# Reading a nanobody interface with a bacterial HicB family protein

The target is a bacterial HicB family protein, possibly a single domain of it.

Target sequence: MNLTAVYVQDGEWIVAWLAEMPRVHTQGKTIEEARENLRDALELTFATKREESERNLVGKTVLQRETLAVGV

The binder is a nanobody of 119 residues, with three binding loops, CDR1 to CDR3.

Starting sequence: EVQLLESGGGLVQPGGSLRLSCAASGRTSGIRIVAWFRQAPGKERELVSEILPGDEINYADSVKGRFTISRDNSKNTLYLQMNSLKPEDTAVYYCNADAVYGKSTESYWGQGTLVTVSS

Predicted complex (target, then binder):
């Protein structure tokens, strides 16, 4: 599965976000910096969501956890 | 820092309308996402509407067609027009903004404004 990064100039910054997940956003001074920062923002978002999910499972009977691959 | 101040809440009868405002001050140039959330008594805070990067606008299903989000960048003000109000819209409404400074993202919240829909 591929995501779509969008880059837009705003003053001295290049603003970046994921078209499929626009709350994942950042900026950089160059497109390369903004791209790196966007990858970091996405990874942090997943880590944070995983931590929150584990907290919300306290007291629940979990039948199964699995890795789910999503095809093209 | 960004400071957010909501206003326009109050008591209104079912079928009525209210317009909420959120004035932003401070380092507002970094704001990339603005939103309205609400929290009813005993419930989790929920997204009502948002303006995302690229100006994509989303609404919660429960308010589509009745509520309209907008903003005036010249005044650094976010609005929520609420029409055809129902008792289930009763909640504290919060203004939210996500800002980016350098590479860091910060989330800011207002203190909330109470909307009561009751006969």

Numbering runs sequentially along each chain and follows no antibody scheme. The site on the target comprises strand residues Asp10, Trp13, Val15, Trp17, His25, Thr26 and Gln27, loop residues Pro22 and Arg23, and helix residues Asn37 and Asp40.

All structures and binding outcomes here are computational estimates, and none has been measured. Each mutant swaps nanobody residues in the current lead, the best design so far, which at first is the starting sequence.

## 1. Position 50

Arginine in place of Glu50 is expected to reduce affinity. This CDR2 glutamate forms a salt bridge with the target's Arg23, and the mutant cannot be placed reliably on the target. The likely reason is that an attractive pair becomes two positive charges facing each other.

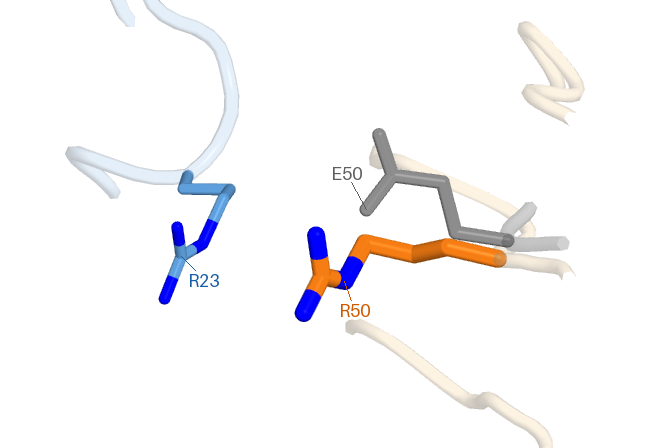
Arginine in place of Glu50 beside target Arg23, with the old side chain gray, the new one orange and the target blue. Here and below, any dashes link polar atoms that lie close in one sampled model; a bond that most other predictions lack is treated as absent in the text.

## 2. Positions 30 and 107

With serine in place of Gly30 and aspartate in place of Ser107, the mutant is expected to be a stronger binder. Neither position, in CDR1 and CDR3 respectively, holds a steady target contact before or after. Elsewhere, the binder's Asp98 trades a salt bridge with target Arg23 for a hydrogen bond to target His25, against which binder Thr105 now rests. The contacts offer no direct explanation for the gain. Both swaps enter the current lead.

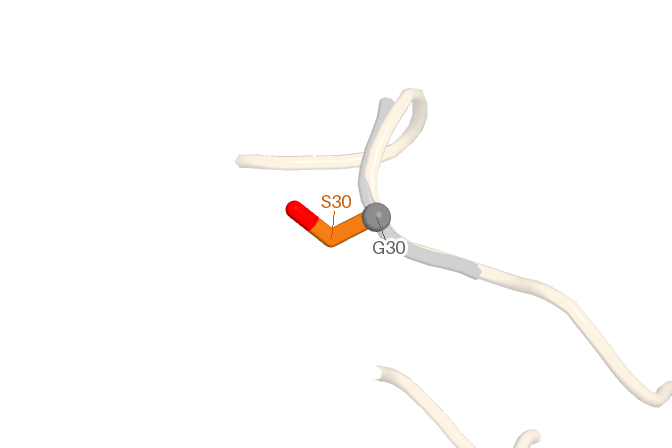
Serine in place of Gly30, with no target residue near enough to draw.

## 3. Positions 101 and 105

Asparagine in place of Tyr101 and leucine in place of Thr105, both in CDR3, are expected to reduce affinity. Position 101 loses a faint contact with target Gln27, while leucine lies against target His25 as threonine does. Binder Asp98 switches back to target Arg23, and binder Lys103 loses its backbone hydrogen bond to target Thr26, suggesting that the loop sits less well.

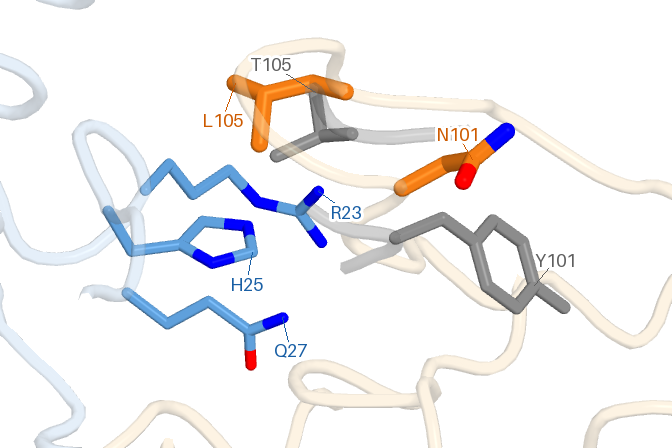
Leucine in place of Thr105 and asparagine in place of Tyr101, with target Arg23, His25 and Gln27.

## 4. Positions 33, 103 and 105

The mutant with tyrosine in place of Ile33, leucine in place of Lys103 and arginine in place of Thr105 is expected to be a much weaker binder. In the current lead, Ile33 of CDR1 fits against target Arg23 and His25, and Thr105 also meets His25. Lys103 of CDR3 engages target Thr26 and Asn37 and forms a salt bridge with Asp40. No dependable complex emerges for the mutant. Crowding and the lost charge pair are plausible causes, but cannot be separated.

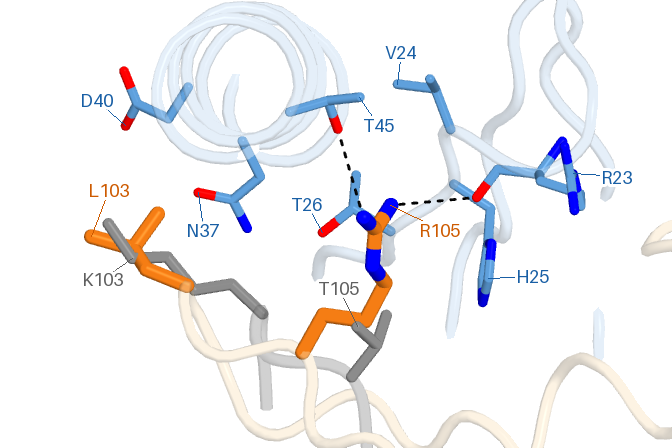
Leucine in place of Lys103 and arginine in place of Thr105, with target residues including His25, Thr26, Asn37 and Asp40.

## 5. Positions 54 and 98

Phenylalanine in place of Gly54 and asparagine in place of Asp98 are expected to reduce affinity. Where the CDR2 glycine only grazes target Trp17, the new ring covers Val8, Asp10, Val15 and Trp17. In CDR3, asparagine keeps the hydrogen bond to target His25 but lacks a negative charge. Meanwhile, binder Arg32 loses contact with target Val15, and binder Pro53 with target Pro22 and His25. The ring may gain its contacts at its neighbours' expense.

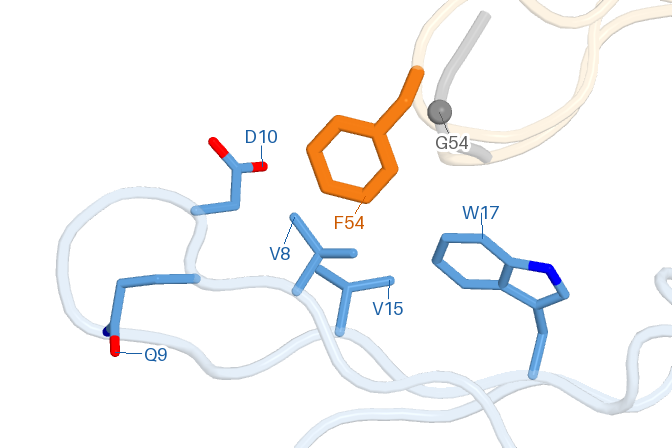
Phenylalanine in place of Gly54 near target Val8, Asp10, Val15 and Trp17, with the old binder overlaid on the new pose.

## 6. Positions 52, 54 and 100

Tyrosine in place of Leu52, asparagine in place of Gly54 and alanine in place of Val100 are expected to give a weaker binder. In CDR2, tyrosine retains contact with target Pro22 and asparagine settles against target Trp17, but binder Pro53 again loses target Pro22 and His25. In CDR3, alanine keeps target Gln27 but no longer reaches Thr26. Both replacements of Gly54 accompany the same losses at Pro53, so a side chain at 54 may disturb this loop.

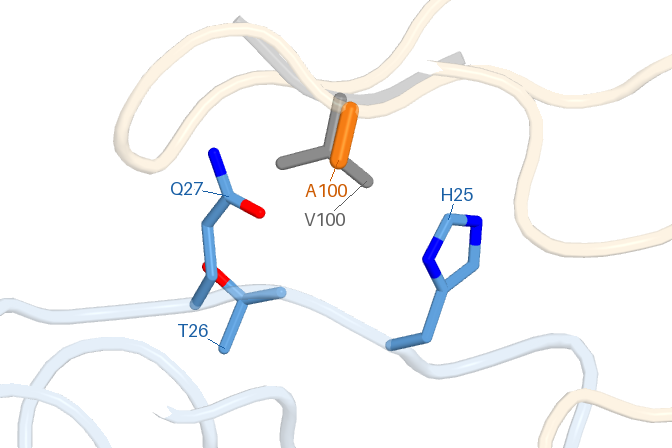
Alanine in place of Val100, with target His25, Thr26 and Gln27.

## 7. Position 32

Isoleucine in place of Arg32 is expected to reduce affinity sharply. This CDR1 arginine forms a salt bridge with target Asp10, lies along Val15 and His25, and hydrogen-bonds to Gln27. Isoleucine is short, branched and unable to make either polar interaction, which probably explains why the mutant finds no convincing placement.

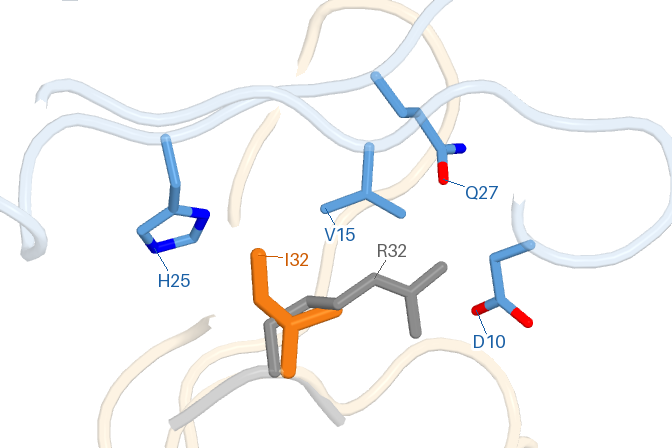
Isoleucine in place of Arg32, with target Asp10, Val15, His25 and Gln27.

## 8. Positions 32, 53 and 100

Lysine in place of Arg32, serine in place of Pro53 and leucine in place of Val100 are expected to enhance affinity. Lysine preserves the salt bridge to target Asp10 with fewer surrounding contacts, suggesting that charge is the main thing isoleucine lacks. Serine keeps target Trp17 while releasing Pro22 and His25. Leucine spans target His25 as well as Thr26 and Gln27, and binder Thr105 eases away from His25. Leucine's longer nonpolar reach may help, although no swap is isolated. All three join the current lead.

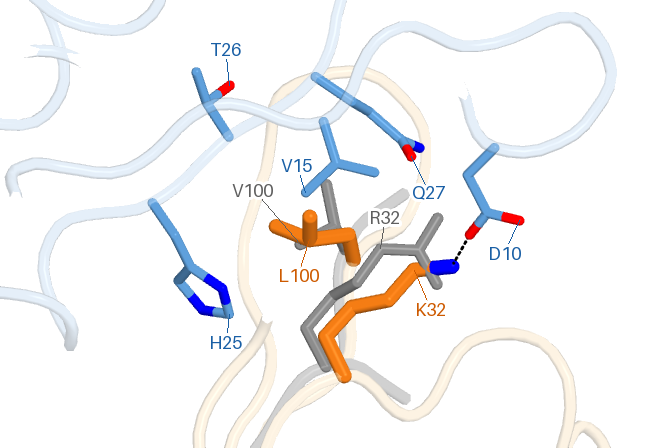
Lysine in place of Arg32 and leucine in place of Val100, with target Asp10, Val15, His25, Thr26 and Gln27.

## 9. Positions 98 and 105

With leucine in place of Asp98 and valine in place of Thr105, the mutant is expected to be a far weaker binder. Leucine still touches target His25 but cannot hydrogen-bond to it, and valine, like threonine, only brushes it. Binder Lys103 loses its backbone bond to target Thr26. New contacts, from binder Phe37 and Asp107 to target Arg23 and from binder Ser53 to target His25, apparently fail to compensate.

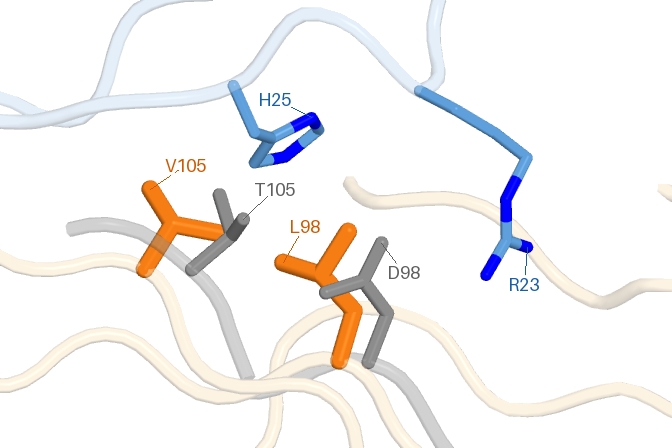
Leucine in place of Asp98 and valine in place of Thr105, with target Arg23 and His25.

## 10. Positions 50, 100 and 101

Tryptophan in place of Glu50, asparagine in place of Leu100 and leucine in place of Tyr101 are expected to reduce affinity greatly. The mutant's placement is too uncertain to read contacts from. The swaps remove the acid that pairs with target Arg23, the nonpolar cover over target His25 to Gln27, and a light touch on Gln27. The first loss echoes mutant 1, though any could contribute.

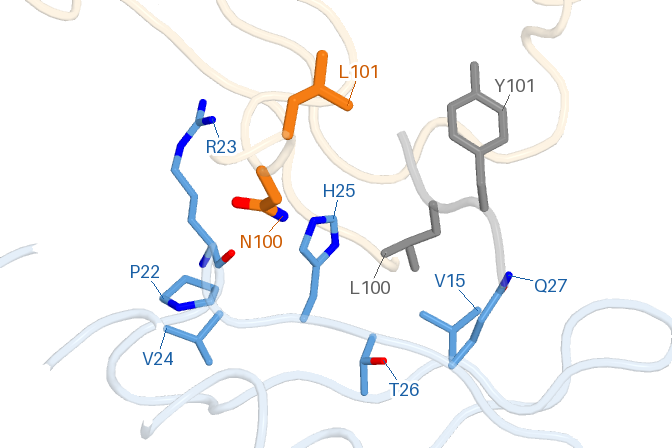
Asparagine in place of Leu100 and leucine in place of Tyr101, overlaid on the earlier design's pose, with target residues including His25, Thr26 and Gln27.

## 11. Positions 53 and 96

Phenylalanine in place of Ser53 and methionine in place of Asn96 are expected to make a much weaker binder. The ring extends the contact at 53 from target Trp17 to Val8 and Val15, and binder Thr105 returns to target His25. In CDR3, methionine gives up asparagine's hydrogen bond to target Arg23 and hardly meets it. That bond may matter more than the added packing, or the ring may fit poorly.

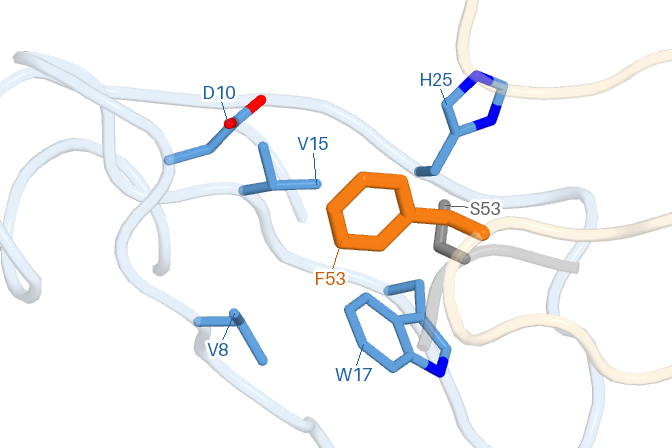
Phenylalanine in place of Ser53, with target Val8, Asp10, Val15, Trp17 and His25.

## 12. Positions 53 and 102

Valine in place of Ser53 and serine in place of Gly102 are expected to reduce affinity substantially. Valine touches target His25 as well as Trp17, binder Thr105 regains His25, and position 102 keeps its backbone hydrogen bond to target Gln27. These contacts do not explain the drop. Possibly CDR3 needs a backbone shape that glycine adopts more easily.

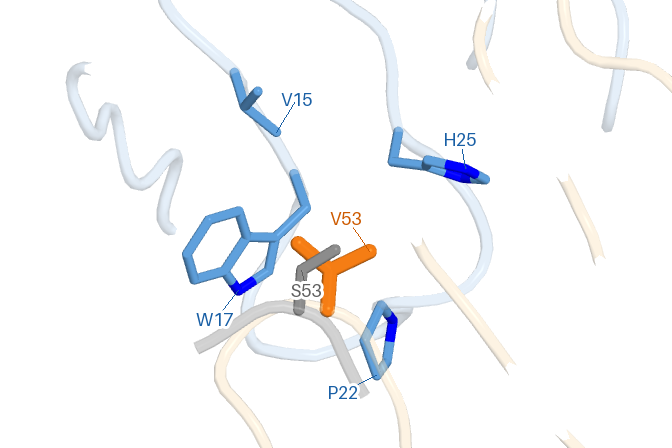
Valine in place of Ser53, with target Val15, Trp17, Pro22 and His25.

## 13. Positions 100 and 105

The mutant with histidine in place of both Leu100 and Thr105 is expected to be a far weaker binder. Binder His100 keeps leucine's contacts, reaches target Val15, and hydrogen-bonds to target His25 and Gln27. Binder His105 also bonds to His25, while binder Asp98 loses its packing there. Burying polar groups means stripping away their water, a cost these new bonds may not repay.

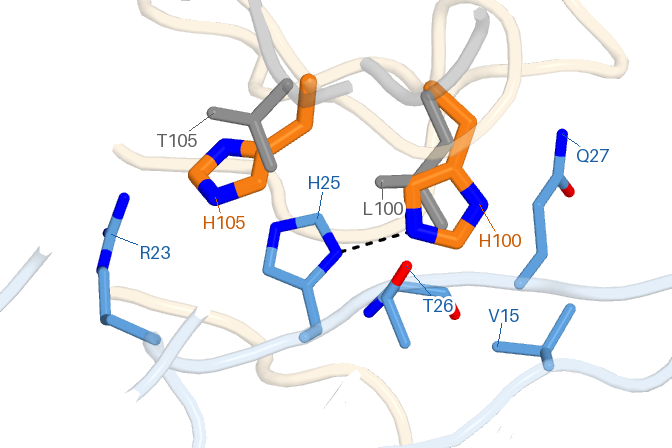
Histidine in place of Leu100 and Thr105, with target Val15, Arg23, His25, Thr26 and Gln27.

## 14. Positions 33, 101 and 105

Valine in place of Ile33, alanine in place of Tyr101 and tyrosine in place of Thr105 are expected to reduce affinity markedly. No trustworthy bound arrangement results. Of the original residues, only Ile33 sits firmly on the target, against Arg23 and His25. Shortening it may leave a gap, though added bulk at 105 or the missing ring at 101 could also be responsible.

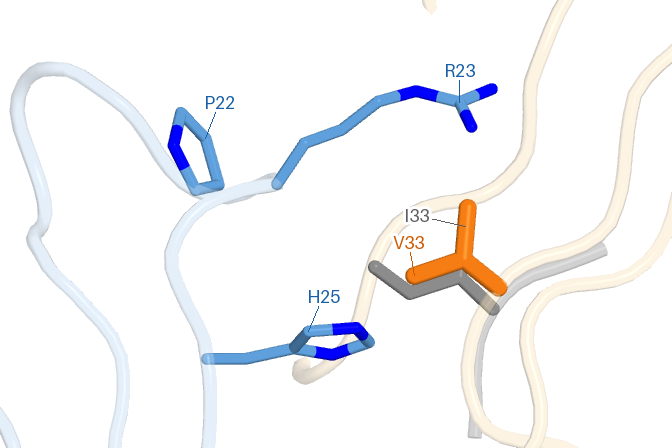
Valine in place of Ile33, with target Pro22, Arg23 and His25.

## 15. Position 105

Alanine in place of Thr105 is expected to enhance affinity. Both residues merely skim target His25, so the contacts leave the gain unexplained. A small side chain may let CDR3 settle more comfortably. That fits the setbacks with leucine, arginine, valine, histidine and tyrosine here, although each comes with other swaps. Alanine enters the current lead.

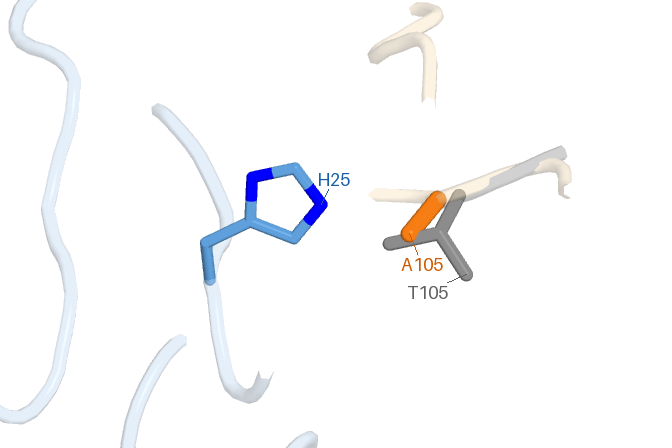
Alanine in place of Thr105, beside target His25.

## 16. Positions 56, 98 and 103

With isoleucine in place of Glu56, leucine in place of Asp98 and proline in place of Lys103, the mutant is expected to be a weaker binder. Isoleucine in CDR2 adds only a glancing contact with target Trp17. Leucine again forfeits the hydrogen bond to target His25, and proline keeps target Thr26 and Asn37 but loses the salt bridge to Asp40. These losses probably outweigh new links from binder Ser53 to target His25 and binder Asp107 to target Arg23.

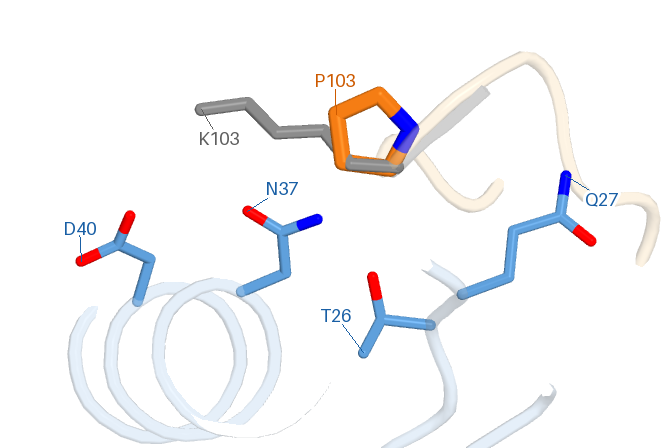
Proline in place of Lys103, with target Thr26, Gln27, Asn37 and Asp40.

## The resulting design

Mutant 15 is the best overall, carrying Ser30, Lys32, Ser53, Leu100, Ala105 and Asp107. It is expected to be a much stronger binder than the starting nanobody, and its interface is predicted with moderate confidence.

Final sequence: EVQLLESGGGLVQPGGSLRLSCAASGRTSSIKIVAWFRQAPGKERELVSEILSGDEINYADSVKGRFTISRDNSKNTLYLQMNSLKPEDTAVYYCNADALYGKSAEDYWGQGTLVTVSS

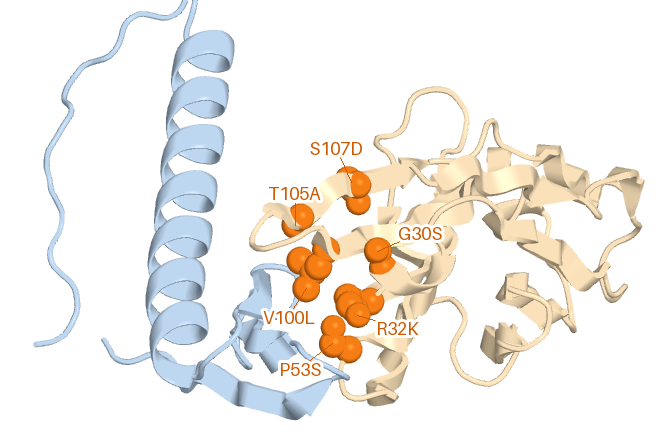
The final complex, with the target pale blue, the binder pale orange and side chains that differ from the start as orange spheres.

## What this target wants

The predictions favor complementary charges across the site: a long positive side chain at binder position 32 for target Asp10, glutamate at 50 for target Arg23, and lysine at 103 for target Asp40. Single swaps support the first two, while evidence for the third comes from combinations. Hydrogen bonds join binder Asn96 to target Arg23, binder Asp98 to target His25, and the binder's backbone at Gly102 and Lys103 to target Gln27 and Thr26.

For packing, they favor medium aliphatic side chains on the binder: Ile33 against target Arg23 and His25, Leu52 against target Pro22, and Leu100 along target His25 to Gln27. Small residues appear to suit binder positions 53, 54, 102 and 105.

The predictions argue against removing or reversing the paired charges, replacing hydrogen-bonding residues with nonpolar ones, and adding large rings simply to touch more of the target. Several mutants gain contacts and are still expected to be weaker binders.